Mutational study of an antibody Fv against a 2Fe-2S domain

The target is a 2Fe-2S iron-sulfur cluster binding domain-containing protein from a Bdellovibrionales bacterium.

Target sequence: MRDKVWVGEATGEKQDCETLTAVINGEKTSIPYDGKSSVLEAFISKGVDAPYSCQSGSCMACLGKVTQGKVYMDELYILSEDNVKAGECLTCQSFPAAKEVVINYDEV

Starting Fv, with heavy (HC) and light (LC) chains each numbered sequentially: VH: EVQLVESGGGLVQPGGSLRLSCAASGFTISDDQIHWVRQAPGKGLEWVGAINAYDDKTNYADSVKGRFTISADTSKNTAYLQMNSLRAEDTAVYYCARDDADSAYNYLDYWGQGTLVTVSS VL: DIQMTQSPSSLSASVGDRVTITCRASQVVRNFLAWYQQKPGKAPKLLIYAASSLQSGVPSRFSGSGSGTDFTLTISSLQPEDFATYYCQQSLYARFTFGQGTKVEIK

Predicted starting complex, target first:
């Protein structure tokens, strides 16, 4: 059994996410979180044009930087530990774990 | 040696259906993505869609969404393109191509030779 | 969908010439940009991936540069086998898109 891979703010306890925000081409879009979807699925379900391709953790298209809050993934997938240290996650495989989570797609 | 071989092209009437096959050898498709790309006679390349054979997740170009379905049979190491409600503008050579799962950037490193689909009355 | 615009649409060149083809994306695609070569009657062949990385088996006279929205394919010394059509492709956003192609002809 592998521990989860945590990305973002190291402090604070895990919290149920209320608001998920994307920054894409300099524009912020905030959505209410549904409590169960991956970050990518949540954005797409609300019509946010986030980048992606494989949806399986096998490519870097959905890569985003956690600039507020934190997310977790079940494993590293194609990422290195340097990506995680830089605050980067595969949004197709990431789940938000703070009250407010911001994903910046421009800073990757 | 990595190879992809398309088959199943032919002449079909508008509104008809056709299923293309993409037989892979030299690699296991369950590890990779398979893409379909088409080229109308004398025209450029147009991406059609893709499947991740590991989990059957798919994506489609808007021009084919709802009419075309991509699937994979990992026991036969083969991907398929089911084309329904065909239109004259679907006339093209159809290629399948590999997107290696170890790549980070979704580029198409191996292509088949293509199979021609002609949609005409 | 992201539009990919190549320039020029065609060019004539002599063996030994330096050839430059540009590709512009309608929005940022970072380095998710590939270049393909296609000869008449043949499938495309990958030349460059990740904007600047040379695919195995591709001659070193081919190079790619750029990031974000503006990309260039360069052939440092054109050879007879390089007369073909060249396509760029973005792969950052699903519903991948190709440029319209650049035909390189012998002069």
């Amino acid at each position: 059994m592998r521990d989860k891979v945590w990305v973002g703010e190291a402090t604070g306890e895990k919290q149920d996410c209320e608001t998920l925000t994307a920054v894409i081409n300099g524009e912020k879009t905030s959505i209410p979180y549904d409590g169960k979807s991956s970050v990518l699925e949540a954005f797409i379900s609300k019509g946010v044009d986030a980048p992606y391709s494989c949806q399986s953790g096998s490519c870097m298209a959905c890569l985003g930087k956690v600039t507020q809050g934190k997310v977790y993934m079940d494993e590293l997938y194609i990422l290195s530990e340097d990506n995680v240290k830089a605050g980067e996650c595969l949004t197709c495989q990431s789940f938000p774990a703070a009250k407010e989570v911001v994903i910046n797609y421009d800073e990757v | 040696e990595v190879q992809l071989v398309e088959s199943g092209g032919g002449l079909v009437q508008p509104g008809g259906s056709l299923r293309l096959s993409c037989a892979a050898s030299g690699f296991t498709i369950s590890d990779d993505q398979i893409h379909w790309v088409r080229q109308a006679p004398g025209k450029g390349l147009e991406w059609v869609g893709a499947i991740n054979a590991y989990d059957d997740k798919t994506n489609y170009a808007d021009s084919v969404k709802g009419r075309f379905t991509i699937s994979a049979d990992t026991s036969k190491n083969t991907a398929y393109l089911q084309m329904n409600s065909l239109r004259a503008e679907d006339t093209a050579v159809y290629y399948c191509a590999r997107d290696d799962a170890d790549s980070a950037y979704n580029y198409l490193d191996y292509w088949g030779q293509g199979t021609l689909v002609t949609v005409s009355s | 969908d992201i539009q990919m615009t190549q320039s020029p649409s065609s060019l004539s060149a002599s063996v030994g010439d330096r050839v430059t083809i540009t590709c512009r994306a309608s929005q940022v695609v970072r380095n998710f940009l590939a270049w393909y070569q296609q000869k008449p009657g043949k499938a495309p062949k990958l030349l460059i991936y990740a904007a600047s990385s040379l695919q195995s088996g591709v001659p070193s006279r081919f190079s790619g540069s750029g990031s974000g929205t503006d990309f260039t394919l360069t052939i440092s010394s054109l050879q007879p086998e390089d007369f073909a059509t060249y396509y760029c492709q973005q792969s950052l956003y699903a519903r991948f898109t190709f440029g319209q192609g650049t035909k390189v002809e012998i002069k």

All structures and outcomes described here are computed, not measured in experiments.

The first variant applies LC Arg30→Asn + Leu92→Asp to the starting template. Arg30, in CDR-L1, hydrogen-bonds to the backbone of target Met60 and Ala61 and rests against Val108. Leu92, in CDR-L3, covers target Pro51 and Ala61 and shares a backbone hydrogen bond with Tyr52. The predicted effect is strongly negative, and no reliable pose emerges. Asparagine may lack arginine's reach, and aspartate brings charge to a nonpolar patch.

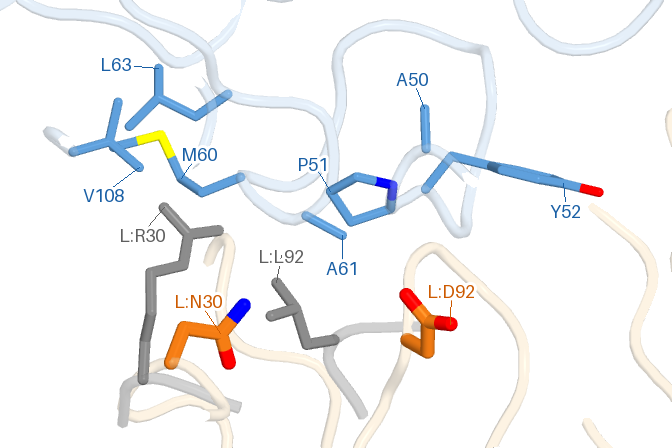
LC Arg30→Asn + Leu92→Asp laid onto the earlier pose near target Pro51, Met60 and Ala61, with old side chains gray, new ones orange and target residues blue. Each close-up shows one of several predicted models, with close polar atoms joined by dashes; the text goes by what most predictions agree on, which may be fewer bonds.

HC Asn106→Pro changes a CDR-H3 residue lying against target Cys59. The variant is predicted to bind better and becomes the template. Proline contacts target Ser53, HC Gln33 and Ala101 gain hydrogen bonds to target Ser53 and Ser58 respectively, and those to target Ser56 disappear. The ring may stiffen the loop in a useful shape.

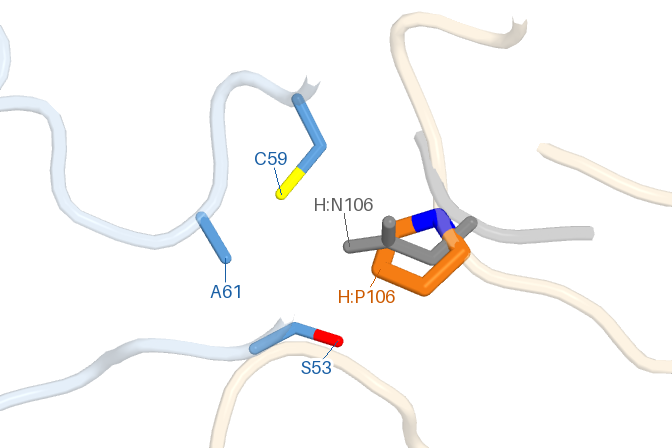
HC Asn106→Pro with target Ser53, Cys59 and Ala61.

In HC Ala104→Gly + LC Leu92→Asn, the alanine being replaced bonds backbone to backbone with target Met60, while the leucine covers Pro51 and Ala61. Predicted binding is far worse, with no dependable placement of the Fv. Both mutations remove nonpolar surface, a possible cause.

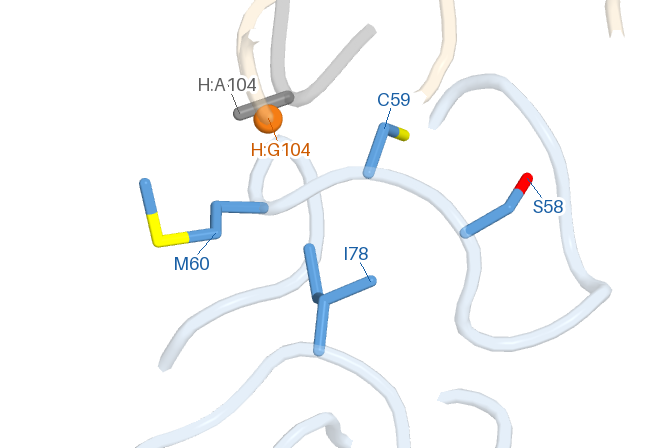
HC Ala104→Gly near target Ser58, Cys59, Met60 and Ile78.

LC Ser91→Gly + Tyr93→Val + Phe96→Asn reworks CDR-L3. Tyr93 lies on target Ala50 and Pro51, whereas Ser91 and Phe96 only graze Ala61 and Ser53, respectively. The predicted effect is strongly negative, and the pose is too uncertain to interpret. Losing both aromatic rings while adding flexibility may undermine the loop.

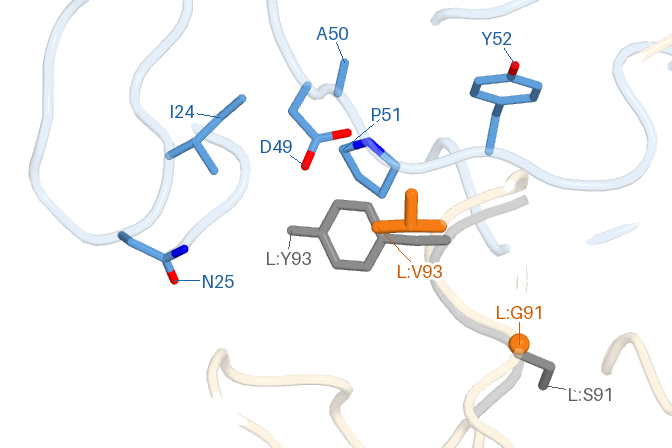
LC Tyr93→Val + Ser91→Gly near target Ala50, Pro51 and Tyr52.

LC Leu92→Ile exchanges the residue over target Pro51 and Ala61 for its isomer. This variant is predicted to bind worse. The contacts are unchanged and offer no explanation, although branching beside the backbone might fit less comfortably.

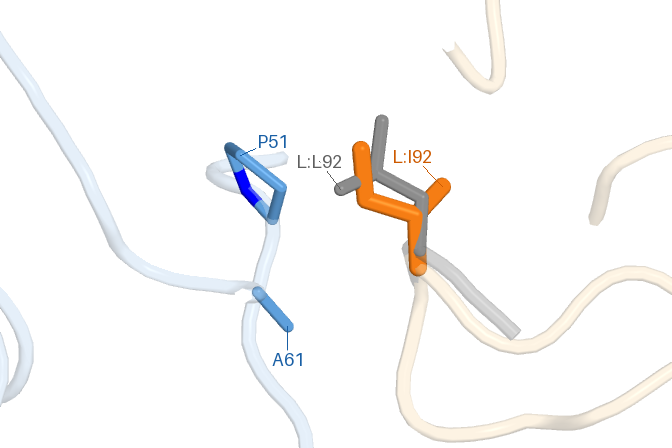
LC Leu92→Ile with target Pro51 and Ala61.

LC Ala94→Met + Phe96→Trp enlarges two CDR-L3 residues. Ala94 touches target Tyr52 and bonds to its backbone, and Phe96 skims Ser53. The predicted effect is positive, so both mutations enter the template. Their contacts stay much the same, while HC Pro106 loses its packing against target Ser53. The larger side chains may fill space better, but neither can be credited separately.

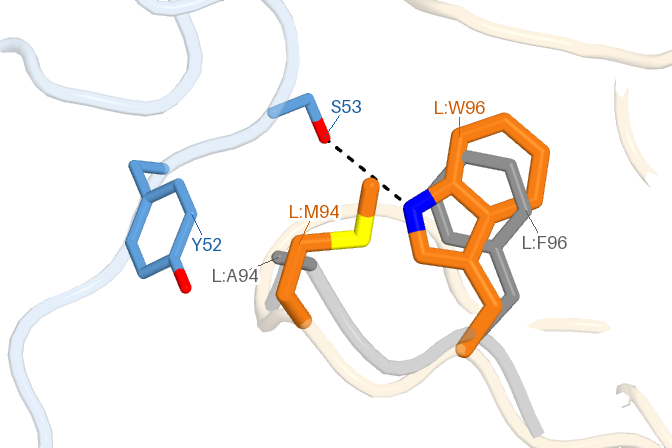
LC Ala94→Met + Phe96→Trp with target Tyr52 and Ser53.

HC Pro106→Ser + LC Tyr93→Arg replaces the proline now against target Cys59 and the tyrosine over Ala50 and Pro51. The variant is predicted to bind much worse. Serine hydrogen-bonds to target Ser53, and arginine forms a salt bridge with Asp49, keeping Pro51 but leaving Ala50. These exposed polar contacts apparently cannot repay the loss of the rings.

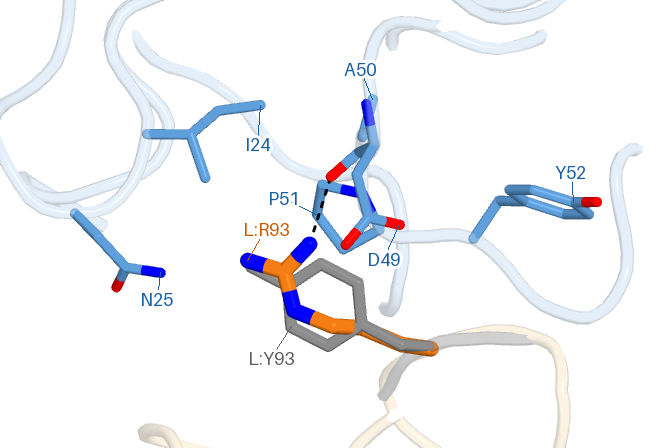
LC Tyr93→Arg near target Asp49, Ala50 and Pro51.

LC Met94→Val shortens the side chain resting on target Tyr52. The predicted effect is negative. Valine retains both the packing and the backbone bond, so the difference may lie in how fully a long, flexible methionine covers the aromatic ring.

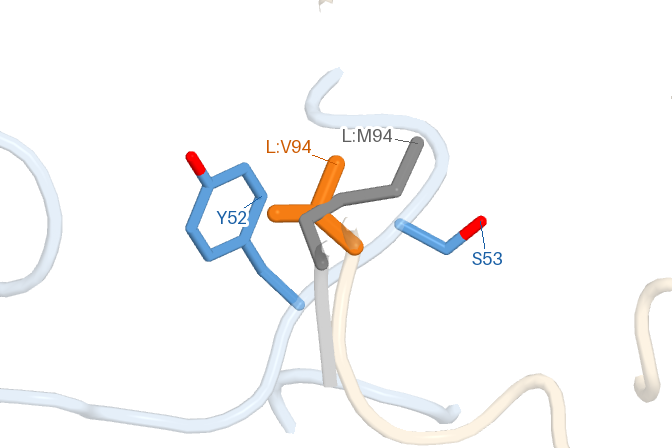
LC Met94→Val with target Tyr52 and Ser53.

The next variant combines HC Ala101→Asn + LC Val28→Pro + LC Tyr93→Ser. Ala101 and Val28 lie at the fringe, near target Ser58 and Asn25 respectively, and Tyr93 covers Ala50 and Pro51. Predicted binding is far worse. Asn101 bonds to target Ser58 through its backbone, Pro28 stays peripheral, and Ser93 contacts only Pro51. The missing tyrosine is a plausible cause, though it is not isolated.

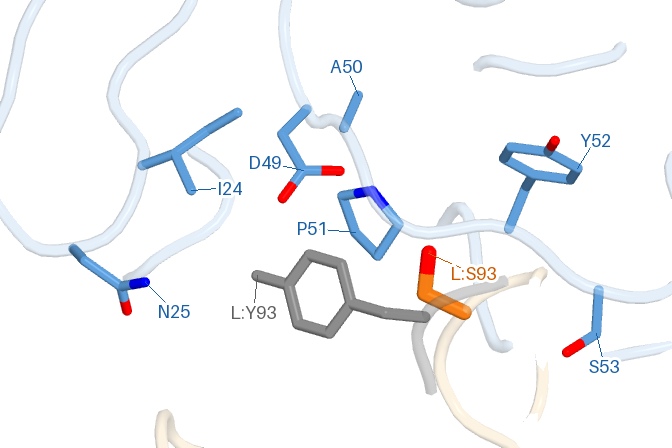
LC Tyr93→Ser near target Ala50, Pro51 and Tyr52.

HC Pro106→Met + LC Gln27→Leu + LC Phe32→Gln alters the proline on target Cys59, a glutamine scarcely reaching Asn25, and the CDR-L1 ring on Met60 and Ala61. The predicted effect is strongly negative. Met106 spreads over target Ser53, Cys54 and Cys59, and Leu27 remains marginal, but Gln32 keeps only a faint contact with Ala61. Lost aromatic packing or loop rigidity may outweigh methionine's wider reach.

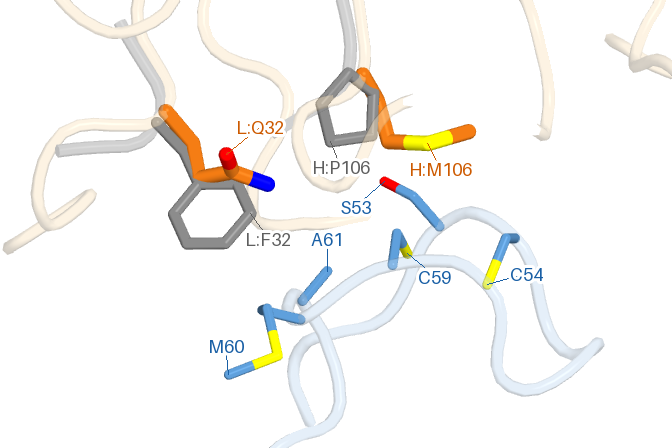
HC Pro106→Met + LC Phe32→Gln with target Ser53, Cys54, Cys59, Met60 and Ala61.

HC Tyr105→Arg changes a CDR-H3 residue that merely brushes target Met60. Predicted binding is essentially unchanged, and the template keeps tyrosine. Arginine makes equally little contact, suggesting that this side chain contributes little to the interface.

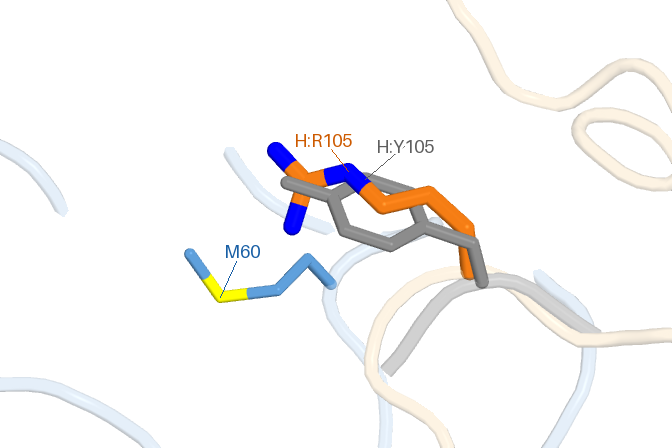
HC Tyr105→Arg beside target Met60.

LC Leu92→Asn, now on its own, substitutes an amide for the leucine over target Pro51 and Ala61. The variant is predicted to bind worse. The backbone bond to target Tyr52 survives, but packing on Pro51 and Ala61 is lost, probably because a polar group suits this nonpolar patch poorly.

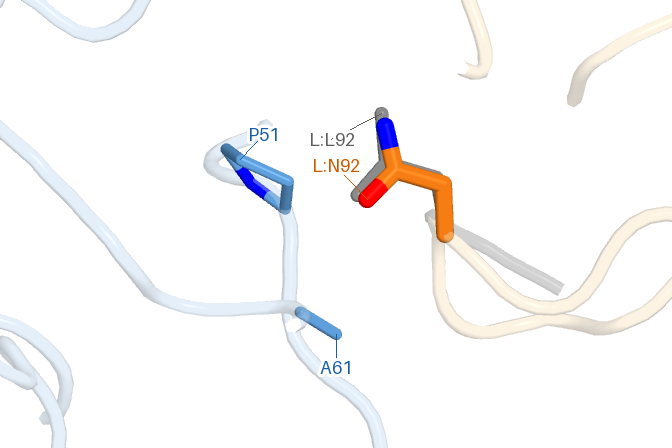
LC Leu92→Asn with target Pro51 and Ala61.

With LC Met94→Ser, a small polar residue replaces the methionine on target Tyr52, and the predicted effect is negative. Serine keeps the existing contacts and adds a hydrogen bond to that tyrosine. As with valine, a shorter side chain seems to provide less useful cover.

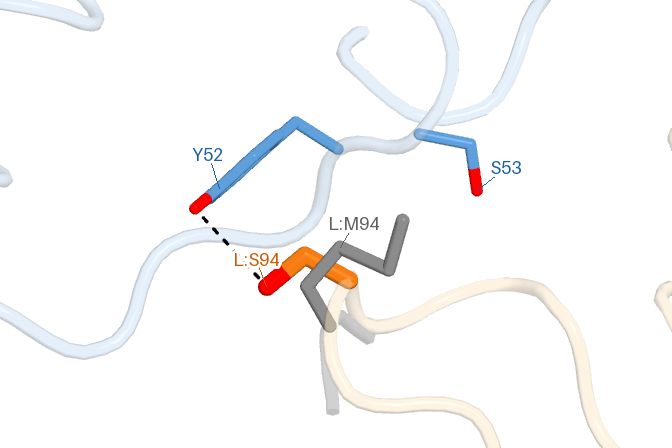
LC Met94→Ser with target Tyr52 and Ser53.

HC Ala104→Ile + HC Pro106→Asn + LC Trp96→Phe enlarges the alanine bonded to the target Met60 backbone and restores two starting residues, replacing the proline on Cys59 and the tryptophan near Ser53. The variant is predicted to bind worse. Ile104 adds packing on target Met60, Asn106 contacts Ser53 and Cys59, and Phe96 hardly reaches Ser53. The contacts do not explain the decline, which may reflect the reversions.

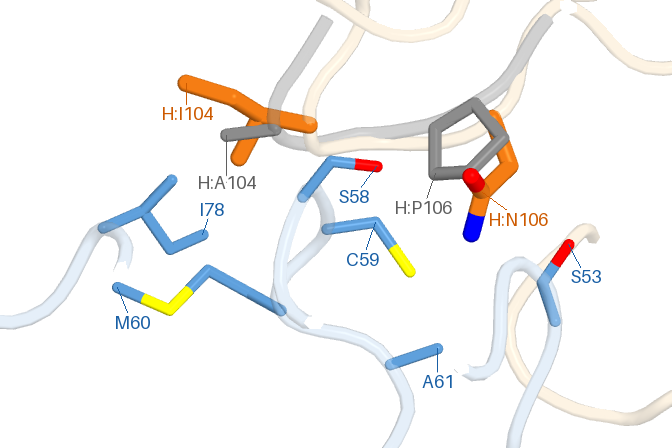
HC Ala104→Ile + Pro106→Asn with target Ser53, Cys59 and Met60.

In HC Asn52→Leu + HC Ala104→Gly + LC Leu92→Met, the outgoing CDR-H2 asparagine grazes target Cys54, the alanine bonds to the Met60 backbone, and the leucine covers Pro51 and Ala61. The predicted effect is positive, and all three are carried forward. Leu52 settles against target Gln55, Gly104 gives up the Met60 bond, and Met92 retains Pro51 and the Tyr52 backbone bond. HC Gln33 and Asn59 gain hydrogen bonds to target Cys54 and Gln55, respectively. The HC may sit more snugly, though the individual contributions are unresolved. Glycine at HC 104 is evidently tolerated in this setting.

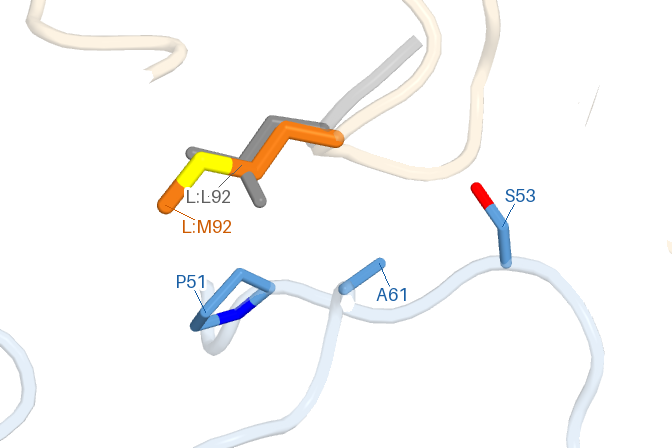
LC Leu92→Met with target Pro51, Ser53 and Ala61.

LC Phe32→Met + Met94→Ile replaces the ring on target Met60 and Ala61 and the methionine now spanning Tyr52 and Ser53. Predicted binding is worse. Both new residues keep those contacts, but HC Leu52 loses its packing on target Gln55, and LC Trp96 on Ser53. Side-chain shape appears to matter as well as hydrophobicity.

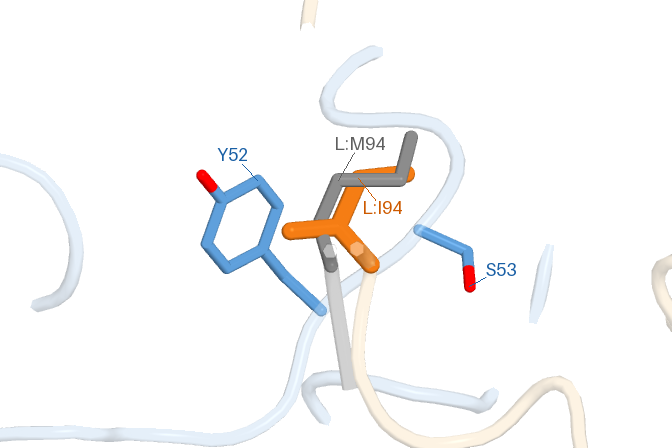
LC Met94→Ile with target Tyr52 and Ser53.

HC Asn59→Leu + LC Tyr93→His changes a CDR-H2 amide hydrogen-bonded to target Tyr52 and Gln55, along with the tyrosine over Ala50 and Pro51. The variant is predicted to bind far worse. Leucine cannot form those bonds, and the smaller histidine contacts only Pro51. Either loss could be responsible.

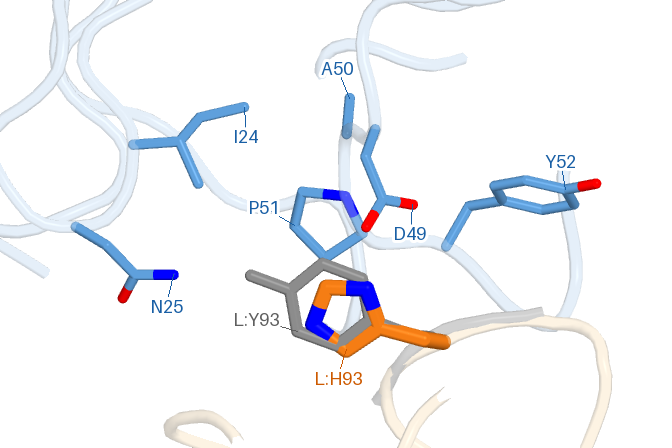
LC Tyr93→His near target Ala50, Pro51 and Tyr52.

HC Leu52→Phe + HC Ala101→Gly + LC Ser91→Gly alters the leucine on target Gln55, the alanine near Ser58, and a serine whose backbone now bonds to Ser53. The predicted effect is strongly negative. Both glycines make backbone hydrogen bonds, but Phe52 leaves target Gln55, and HC Asn59 loses its bond to that residue. The ring may be too bulky, or the glycines may loosen their loops.

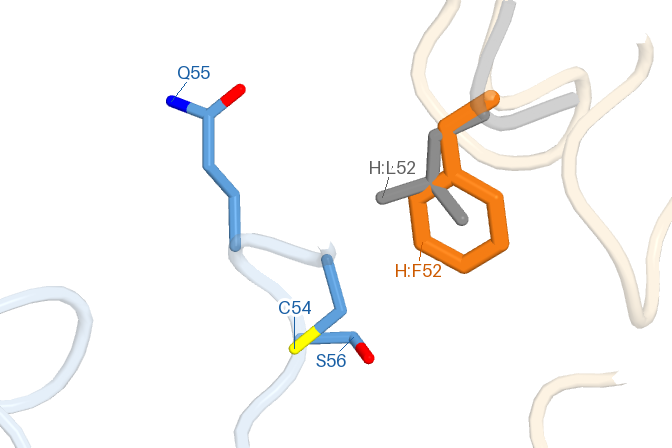
HC Leu52→Phe with target Cys54, Gln55 and Ser56.

The best design overall carries HC Asn52→Leu + Ala104→Gly + Asn106→Pro and LC Leu92→Met + Ala94→Met + Phe96→Trp. It is predicted to bind far better than the starting Fv, with a confidently modelled interface.

Final sequence: VH: EVQLVESGGGLVQPGGSLRLSCAASGFTISDDQIHWVRQAPGKGLEWVGAILAYDDKTNYADSVKGRFTISADTSKNTAYLQMNSLRAEDTAVYYCARDDADSGYPYLDYWGQGTLVTVSS VL: DIQMTQSPSSLSASVGDRVTITCRASQVVRNFLAWYQQKPGKAPKLLIYAASSLQSGVPSRFSGSGSGTDFTLTISSLQPEDFATYYCQQSMYMRWTFGQGTKVEIK

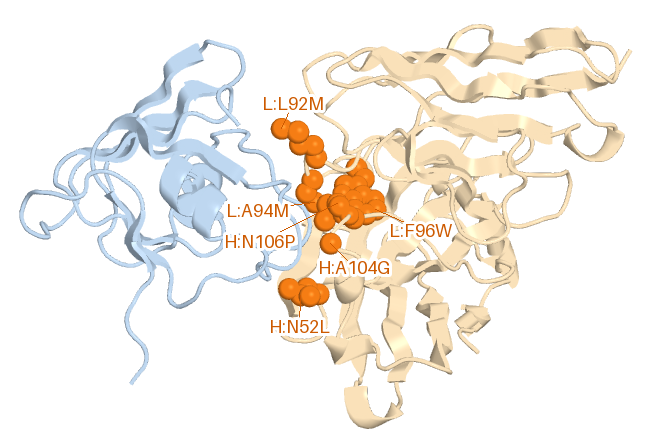
The final complex, with the target pale blue, the binder pale orange and side chains that differ from the start as orange spheres.

The predictions favor a binder that follows the target loop from Ala50 to Ala61. CDR-L3 carries much of the interface, with LC 92 and 94 bonding to the target Tyr52 backbone. The preferred side chains are methionine or leucine at LC 92 over target Pro51, tyrosine at LC 93 over Ala50 and Pro51, methionine at LC 94 on Tyr52, and tryptophan at LC 96, which packs on and hydrogen-bonds to Ser53. LC Arg30 and Phe32 hold target Met60 and Ala61. In the HC, proline suits position 106 against target Ser53 and Cys59, leucine at 52 meets Gln55, and the amides of Gln33 and Asn59 supply hydrogen bonds.

The predictions disfavor isoleucine or asparagine at LC 92 and short side chains at LC 94. Replacing LC Tyr93, LC Phe32 or HC Pro106 also appears risky, although these were only changed alongside other mutations. Above all, nonpolar packing is best not traded for an extra hydrogen bond or salt bridge.